The target was an XRE family transcriptional regulator from Rhizobiaceae, possibly a single domain of the full protein. Its binding site was a largely hydrophobic surface formed by several helices and bordered by loops.

Target sequence: MATSKRKKADTDLGTMILRNIAATMERERERRGLNKKELAHLCEMTSPYYLRILDGSANPSLQVITRISTNLKIPLQELMMGQKSGNP

Starting minibinder, 93 residues: DEEEEEDEDEEEEDLEEIRRMGRRVRRALNTLKFPKLVRRWIRELMQEARELRRRLRRNPGNRREILREIKEIYRIMAEMIRMYEEFARRNRD

Predicted structure:
Amino acid sequence: MATSKRKKADTDLGTMILRNIAATMERERERRGLNKKELAHLCEMTSPYYLRILDGSANPSLQVITRISTNLKIPLQELMMGQKSGNP
Amino acid sequence: DEEEEEDEDEEEEDLEEIRRMGRRVRRALNTLKFPKLVRRWIRELMQEARELRRRLRRNPGNRREILREIKEIYRIMAEMIRMYEEFARRNRD
């Protein structure tokens, strides 16, 4: 029962979008060979704030998300929604 | 500026799409129970789209790029609405 309730909370849309952002940033960090401090610096944020994004406890504004998109050169739709199908 | 008459037809199609999407977003904000953070993001996206529409009127040389950005913003909001409706359908009570 407890795990079921936690699964429901983890699947709300806001949580899903935050997870997409975190996963996309982590993929880009690994692709570039950067540690977490270096990636946070590229996105003009502190390391603790980046860790809060990764664990889902941050509440970034659209301005923060747009800055991540710009600085990492990831389209905003990909950052928030995740990568869609590979269709051209 | 007669060369831009072809662009006016394409622009009208884009503007109609944007209006249609805008009505859908406003209805969704009034009727759906978005999580607080998602509702905030949608409102911020709508504000960004409004700013871009103002720039569209003031920057005739960049009309296509500005329209593309507006359509992208609306597509993101439409996707959020679609995802919410899908979650609500699966998690009905």

The binder's second helix lay against target residues including Leu13, Ile17, Leu18 and Leu62, while its third helix reached from target Leu76 and Met81 to Met16. Each mutant carried substitutions in the best binder so far, called the template. All structures and outcomes described here were computed, and none was measured in an experiment.

## Mutant 1: E44F and E79P

Binder Glu44 lay against target Leu62 and hydrogen-bonded to its backbone, while binder Glu79 touched target Met81. Together, E44F and E79P were computed to be strongly unfavorable, and no reliable binding mode emerged. Proline may have disrupted the third helix, although its effect was not isolated.

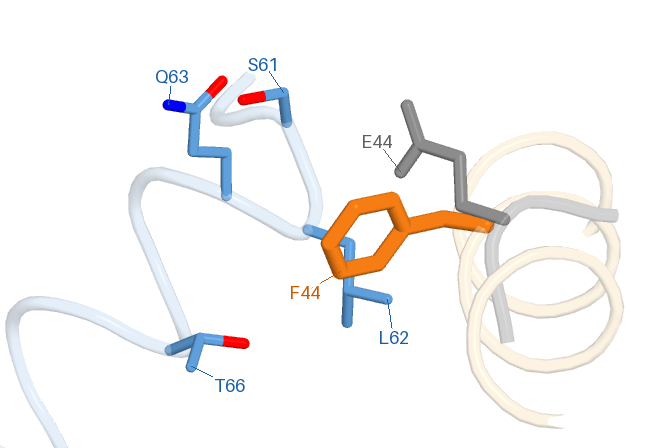
E44F overlaid on the template's pose, with the old side chain gray, the new one orange, and target Ser61, Leu62, Gln63 and Thr66 blue. Throughout, dashed lines are the polar contacts of just the one model drawn; the text goes by what most predictions agree on, which may be fewer bonds.

## Mutant 2: V38I

V38I enlarged a second-helix valine that rested on target Leu13. This was predicted to diminish binding sharply, leaving the binder's placement uncertain. Such a cost for one added carbon suggested a tightly confined position.

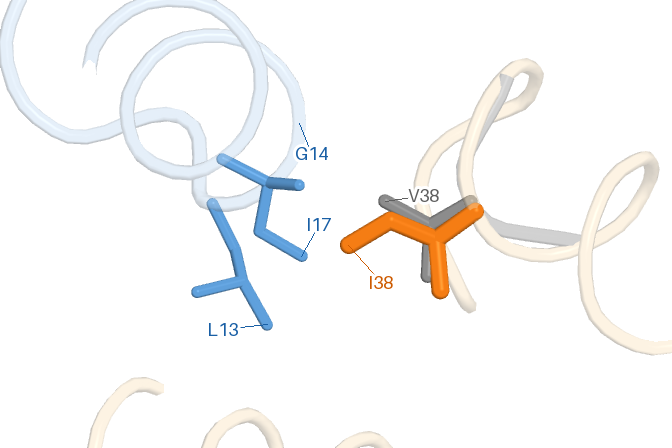
V38I beside target Leu13, Gly14 and Ile17.

## Mutant 3: L37N

L37N put a polar amide in place of a second-helix leucine that touched target Leu18. Predicted binding was essentially unchanged, and the template was kept. Asn37 only grazed target Gly14, Thr15 and Leu18, so the leucine's packing had probably contributed little.

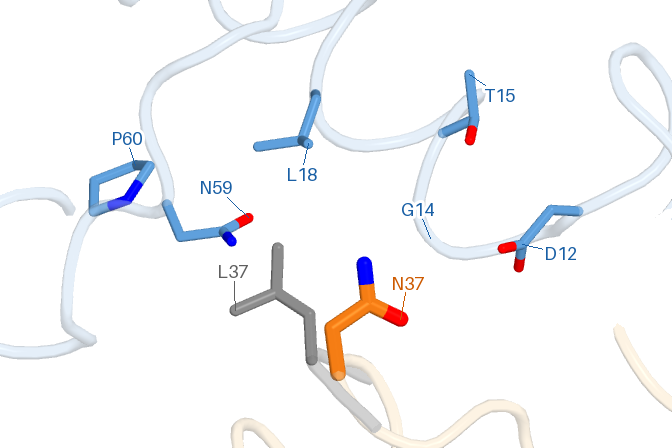
L37N with target residues including Gly14, Thr15 and Leu18.

## Mutant 4: L45I

Leu45, in the binder's second helix, contacted target Leu62. Exchanging it for its isomer was computed to be unfavorable. Ile45 kept that contact and binder Phe87 gained target Thr11, but binder Ile76 and Met80 lost target Gln77 and Ile17, respectively. Branching nearer the backbone may have disturbed the neighboring packing.

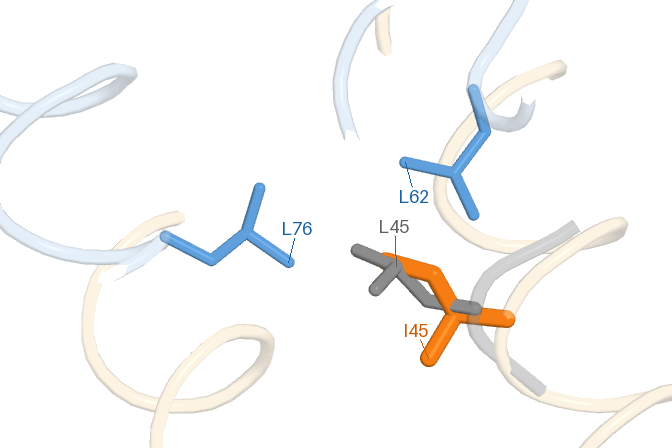
L45I near target Leu62 and Leu76.

## Mutant 5: R75V and N91A

Neither Arg75 nor Asn91, both in the binder's third helix, touched the target consistently. R75V and N91A were jointly predicted to boost binding, and both entered the template. Val75 brushed target Gln77 and Ala91 made no lasting contact, so the interface did not explain the gain. Alanine's preference for helices was one possible contribution.

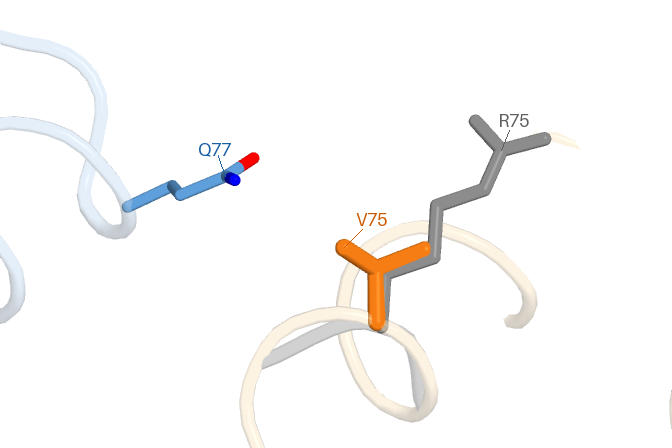
R75V beside target Gln77.

## Mutant 6: L45V and M80G

L45V shortened the leucine on target Leu62, and M80G removed a third-helix side chain spanning target Ile17, Met80 and Met81. The pair was computed to be highly unfavorable and gave no dependable complex. Lost hydrophobic bulk and glycine's flexibility were plausible causes, but the two substitutions could not be judged separately.

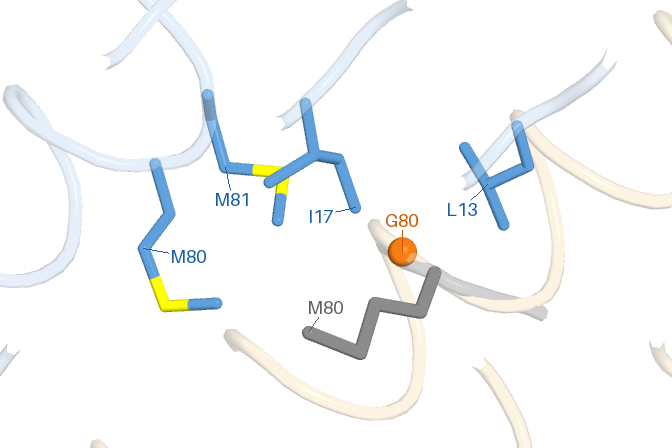
M80G overlaid on the template's pose, with target Leu13, Ile17, Met80 and Met81.

## Mutant 7: V38I and E79D

V38I, at the contact with target Leu13, was combined with E79D, which shortened a glutamate now only skimming target Gln77 and Met81. Predicted binding was greatly diminished. Ile38 met target Leu13 and Gly14, and Asp79 met target Met81, but binder Phe87 lost target Leu13. Given its earlier effect alone, V38I could have accounted for the decline.

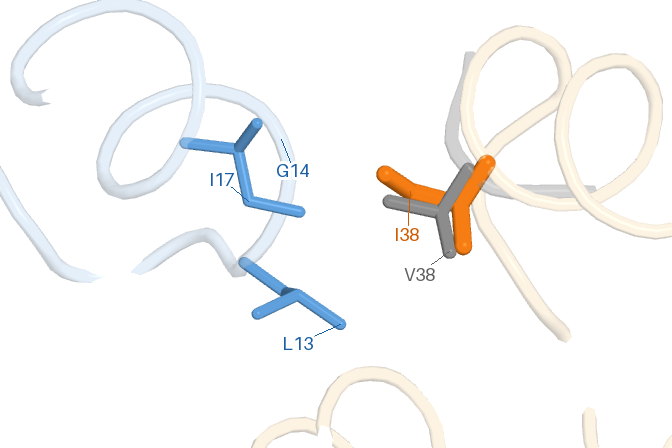
V38I in the double mutant, with target Leu13, Gly14 and Ile17.

## Mutant 8: I76E

Ile76, in the binder's third helix, nestled against target Leu76 and Gln77. A glutamate here was computed to be very unfavorable. The binder shifted, leaving Glu76 in marginal contact with target Leu62 and Thr66. Contacts formed elsewhere with target Gly14, Asn59 and Ser61, while some packing against target Leu13, Leu18 and Leu62 disappeared. The cost of burying a carboxylate likely drove the rearrangement.

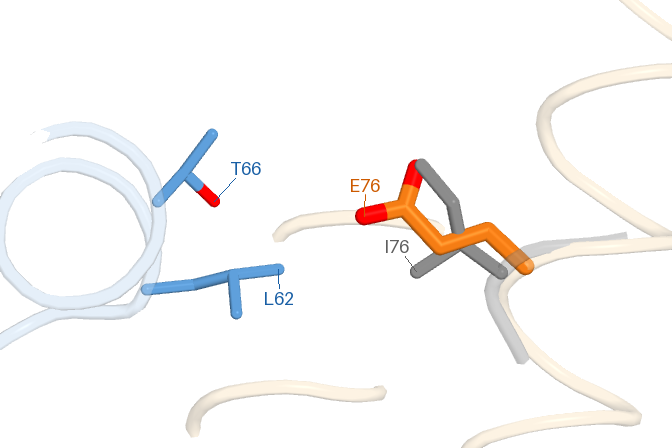
I76E with target Leu62 and Thr66, the template overlaid on the new pose.

## Mutant 9: R40S and W41N

In the binder's second helix, Arg40 touched target Ser61, while Trp41 packed among target Ile17, Leu18, Ile65 and Met80 and hydrogen-bonded to the backbone of target Pro60. R40S with W41N was predicted to diminish binding severely. No convincing pose remained, probably because asparagine could not replace the broad indole ring, though losing the arginine may also have mattered.

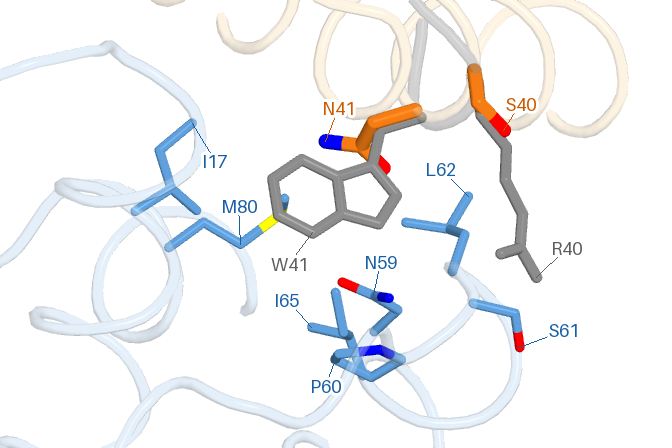
R40S and W41N overlaid on the template's pose, with target residues including Ile17, Pro60, Ser61 and Ile65.

## Mutant 10: E44V and F87Y

E44V replaced the glutamate bonded to the backbone of target Leu62, and F87Y added a hydroxyl to a third-helix ring touching target Thr11, Asp12, Leu13 and Met16. The computed effect was strongly unfavorable, with no well-defined complex. Valine's modest helix propensity and the more polar ring could both have contributed.

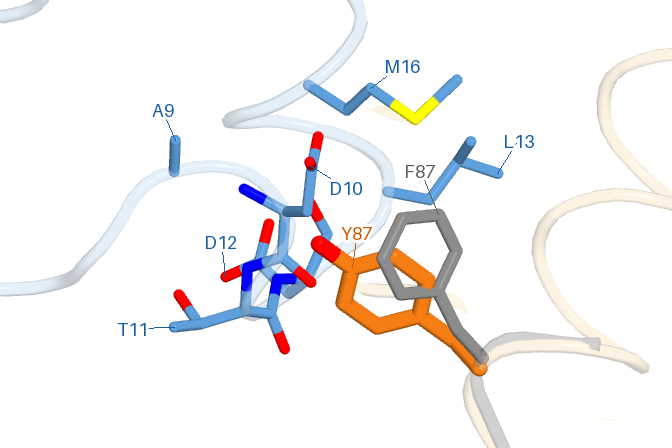
F87Y overlaid on the template's pose, with target residues including Thr11, Asp12, Leu13 and Met16.

## Mutant 11: V38F and W41V

V38F enlarged the valine on target Leu13, while W41V shrank the tryptophan among target Ile17, Leu18, Ile65 and Met80. This redistribution of bulk was predicted to diminish binding greatly, and the binder could not be placed reliably. A ring at position 38 apparently could not stand in for one a helical turn away.

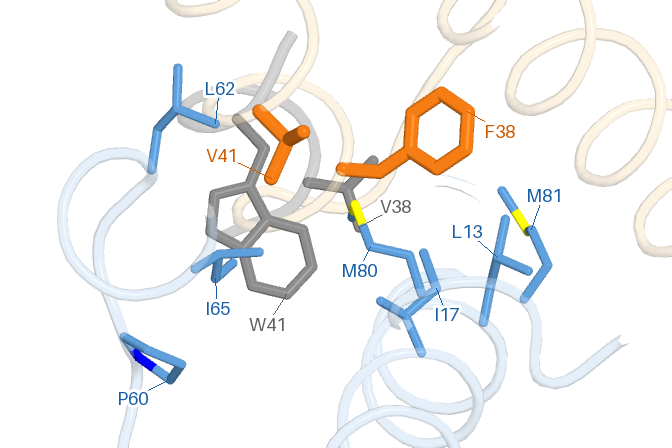
V38F and W41V with target residues including Leu13, Ile17, Ile65 and Met80.

## Mutant 12: L45Y and E79R

L45Y introduced an aromatic ring at the contact with target Leu62, and E79R reversed a charge lightly touching target Gln77 and Met81. The combination was computed to be highly unfavorable. Tyr45 reached target Leu62 and Met80, and Arg79 lay against target Gln77 and Met81. However, binder Met80 and Met83 lost target Met80 and Met16, respectively, suggesting that the larger side chains displaced existing packing.

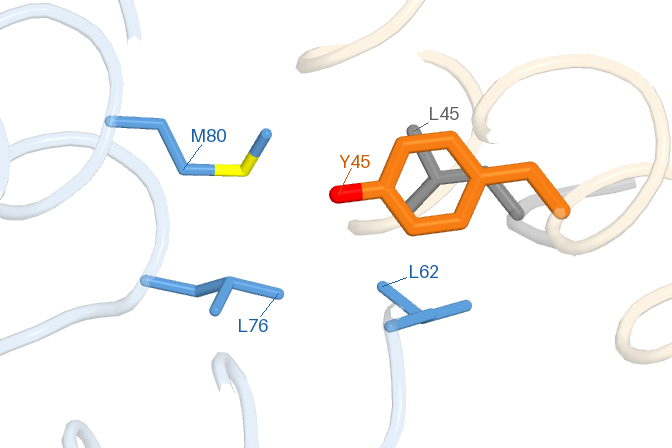
L45Y among target Leu62, Leu76 and Met80.

## Mutant 13: P35K and W41N

P35K changed a binder loop proline resting on target Asp12, and W41N removed the indole that joined the target's hydrophobic surface to its Pro60 backbone. Binding was predicted to diminish steeply, and the pose was unresolved. The resemblance to the other tryptophan replacements implicated Trp41 without isolating it.

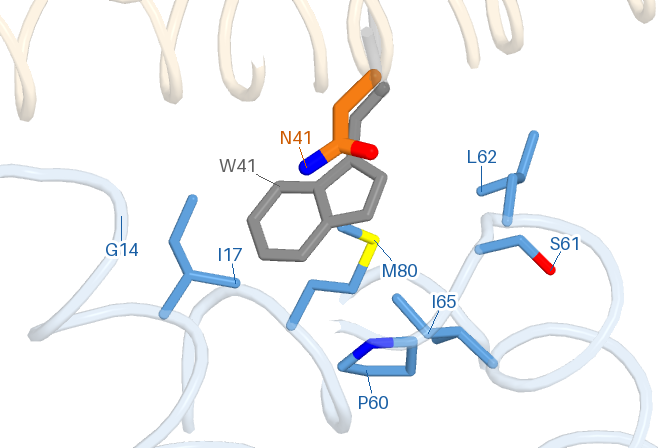
W41N overlaid on the template's pose, with target residues including Ile17, Pro60, Ile65 and Met80.

## Mutant 14: V38I and F87Y

Binder Val38 and Phe87 both contacted target Leu13, from different helices. Enlarging them through V38I and F87Y was computed to be very unfavorable and yielded no trustworthy arrangement. Crowding around their shared partner was a possible cause.

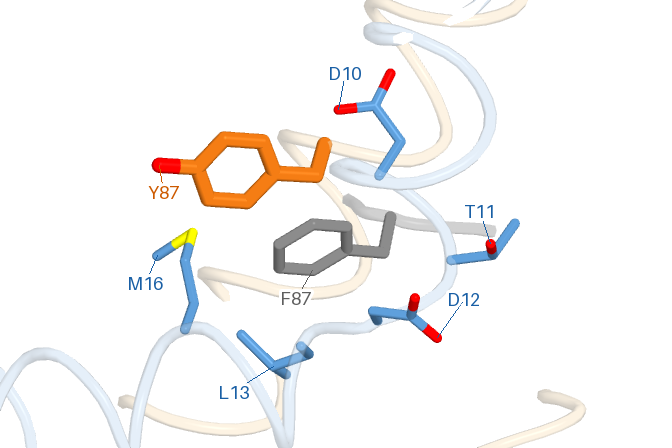
F87Y near target Asp10, Thr11, Asp12, Leu13 and Met16.

## Mutant 15: E44G

E44G deleted the side chain that touched target Leu62 and hydrogen-bonded to its backbone. The substitution was computed to be roughly neutral and was not carried forward. Gly44 scarcely reached that leucine, but binder Trp41 now packed against it. Either the hydrogen bond was worth little or the new contact compensated.

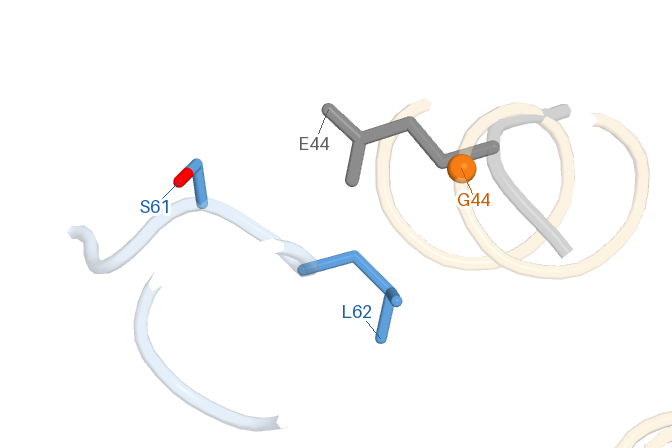
E44G beside target Ser61 and Leu62.

## Mutant 16: F87Y

F87Y alone modified the ring lying against target Thr11, Asp12, Leu13 and Met16. It was predicted to diminish binding. Tyr87 kept the two hydrophobic partners but lost the threonine and aspartate, suggesting that the hydroxyl fitted poorly against the target's loop.

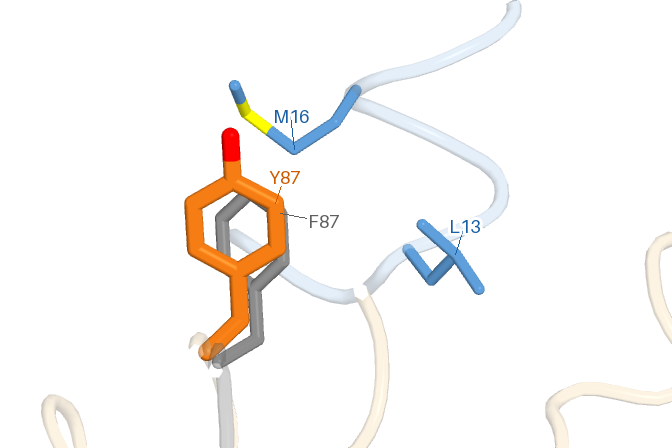
F87Y with target Leu13 and Met16, the template overlaid on the new pose.

## Mutant 17: E79K

Binder Glu79 made only glancing contact with target Gln77 and Met81. Reversing its charge with E79K was computed to be unfavorable, even though Lys79 packed against both. Repulsion from nearby target Lys84 may have outweighed the closer fit.

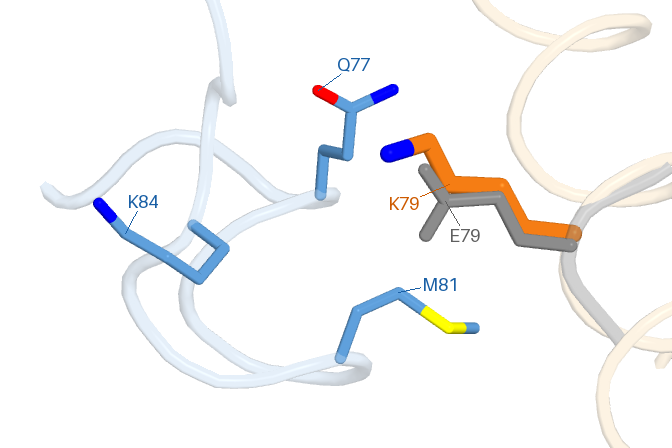
E79K with target Gln77, Met81 and Lys84.

## Mutant 18: F87M

F87M exchanged the ring on target Thr11, Asp12, Leu13 and Met16 for a flexible, nonpolar chain. It was predicted to boost binding and joined the template. Met87 retained all these partners except Thr11, while binder Met83 lost target Met16. Added contacts therefore did not explain the gain; methionine may simply have conformed better than either aromatic residue.

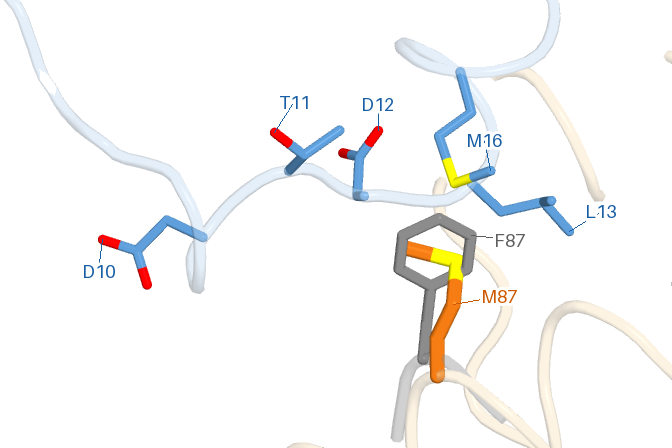
F87M beside target Asp10, Thr11, Asp12, Leu13 and Met16.

## Mutant 19: L37N and Y84Q

L37N again replaced the leucine on target Leu18, this time alongside Y84Q, at a third-helix tyrosine that grazed target Leu13. The pair was computed to be favorable, and both were kept. Asn37 lightly touched target Gly14, Leu18 and Asn59, Gln84 still grazed target Leu13, and binder Ile76 gained target Met81. Polar residues may have suited these peripheral positions. The earlier neutrality of L37N hinted at a role for Y84Q, but the template had since changed and Y84Q was never tried alone.

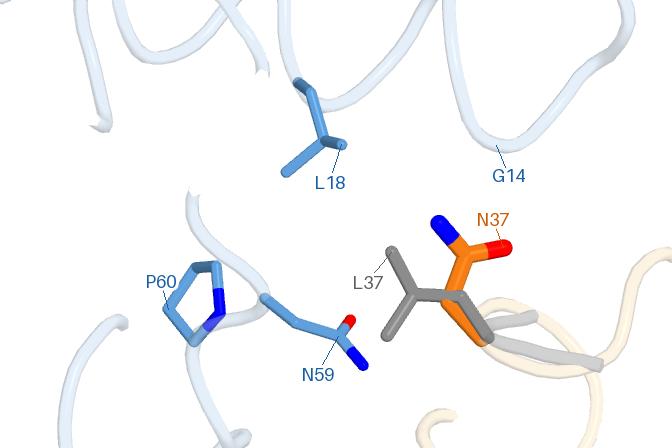
L37N near target Gly14, Leu18, Asn59 and Pro60.

## The resulting interface

The best design overall was mutant 19, carrying L37N, R75V, Y84Q, F87M and N91A. Together these were computed to be strongly favorable relative to the start, and the interface was modelled with confidence.

Final sequence: DEEEEEDEDEEEEDLEEIRRMGRRVRRALNTLKFPKNVRRWIRELMQEARELRRRLRRNPGNRREILREIKEIYVIMAEMIRMQEEMARRARD

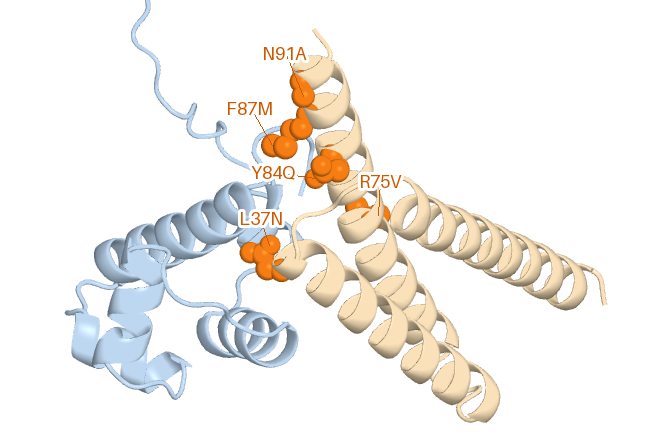
The final complex, with the target pale blue, the binder pale orange and side chains that differ from the start as orange spheres.

The predictions favored a closely fitted hydrophobic face on two binder helices. On the second helix, this meant a tryptophan at 41 to cover target Ile17, Leu18, Ile65 and Met80 and bond to the Pro60 backbone, a compact valine at 38 against target Leu13, and a leucine at 45 against target Leu62. On the third, it meant nonpolar Ile76 and Met80 near target Leu76 and Met81, and a flexible methionine at 87 against target Leu13 and Met16. Support for binder Trp41 and Met80 came only from contacts and double mutants, and Met83, also part of this face, was never varied.

At the binder's rim, the predictions accepted polar amides at 37 and 84, tolerated glycine at 44, and preferred glutamate to lysine at 79, where Glu79 finally hydrogen-bonded to target Gln77. They disfavored extra bulk at 38, altered branching at 45, a negative charge at 76 and tyrosine at 87, as well as every combination that removed the central tryptophan or methionine.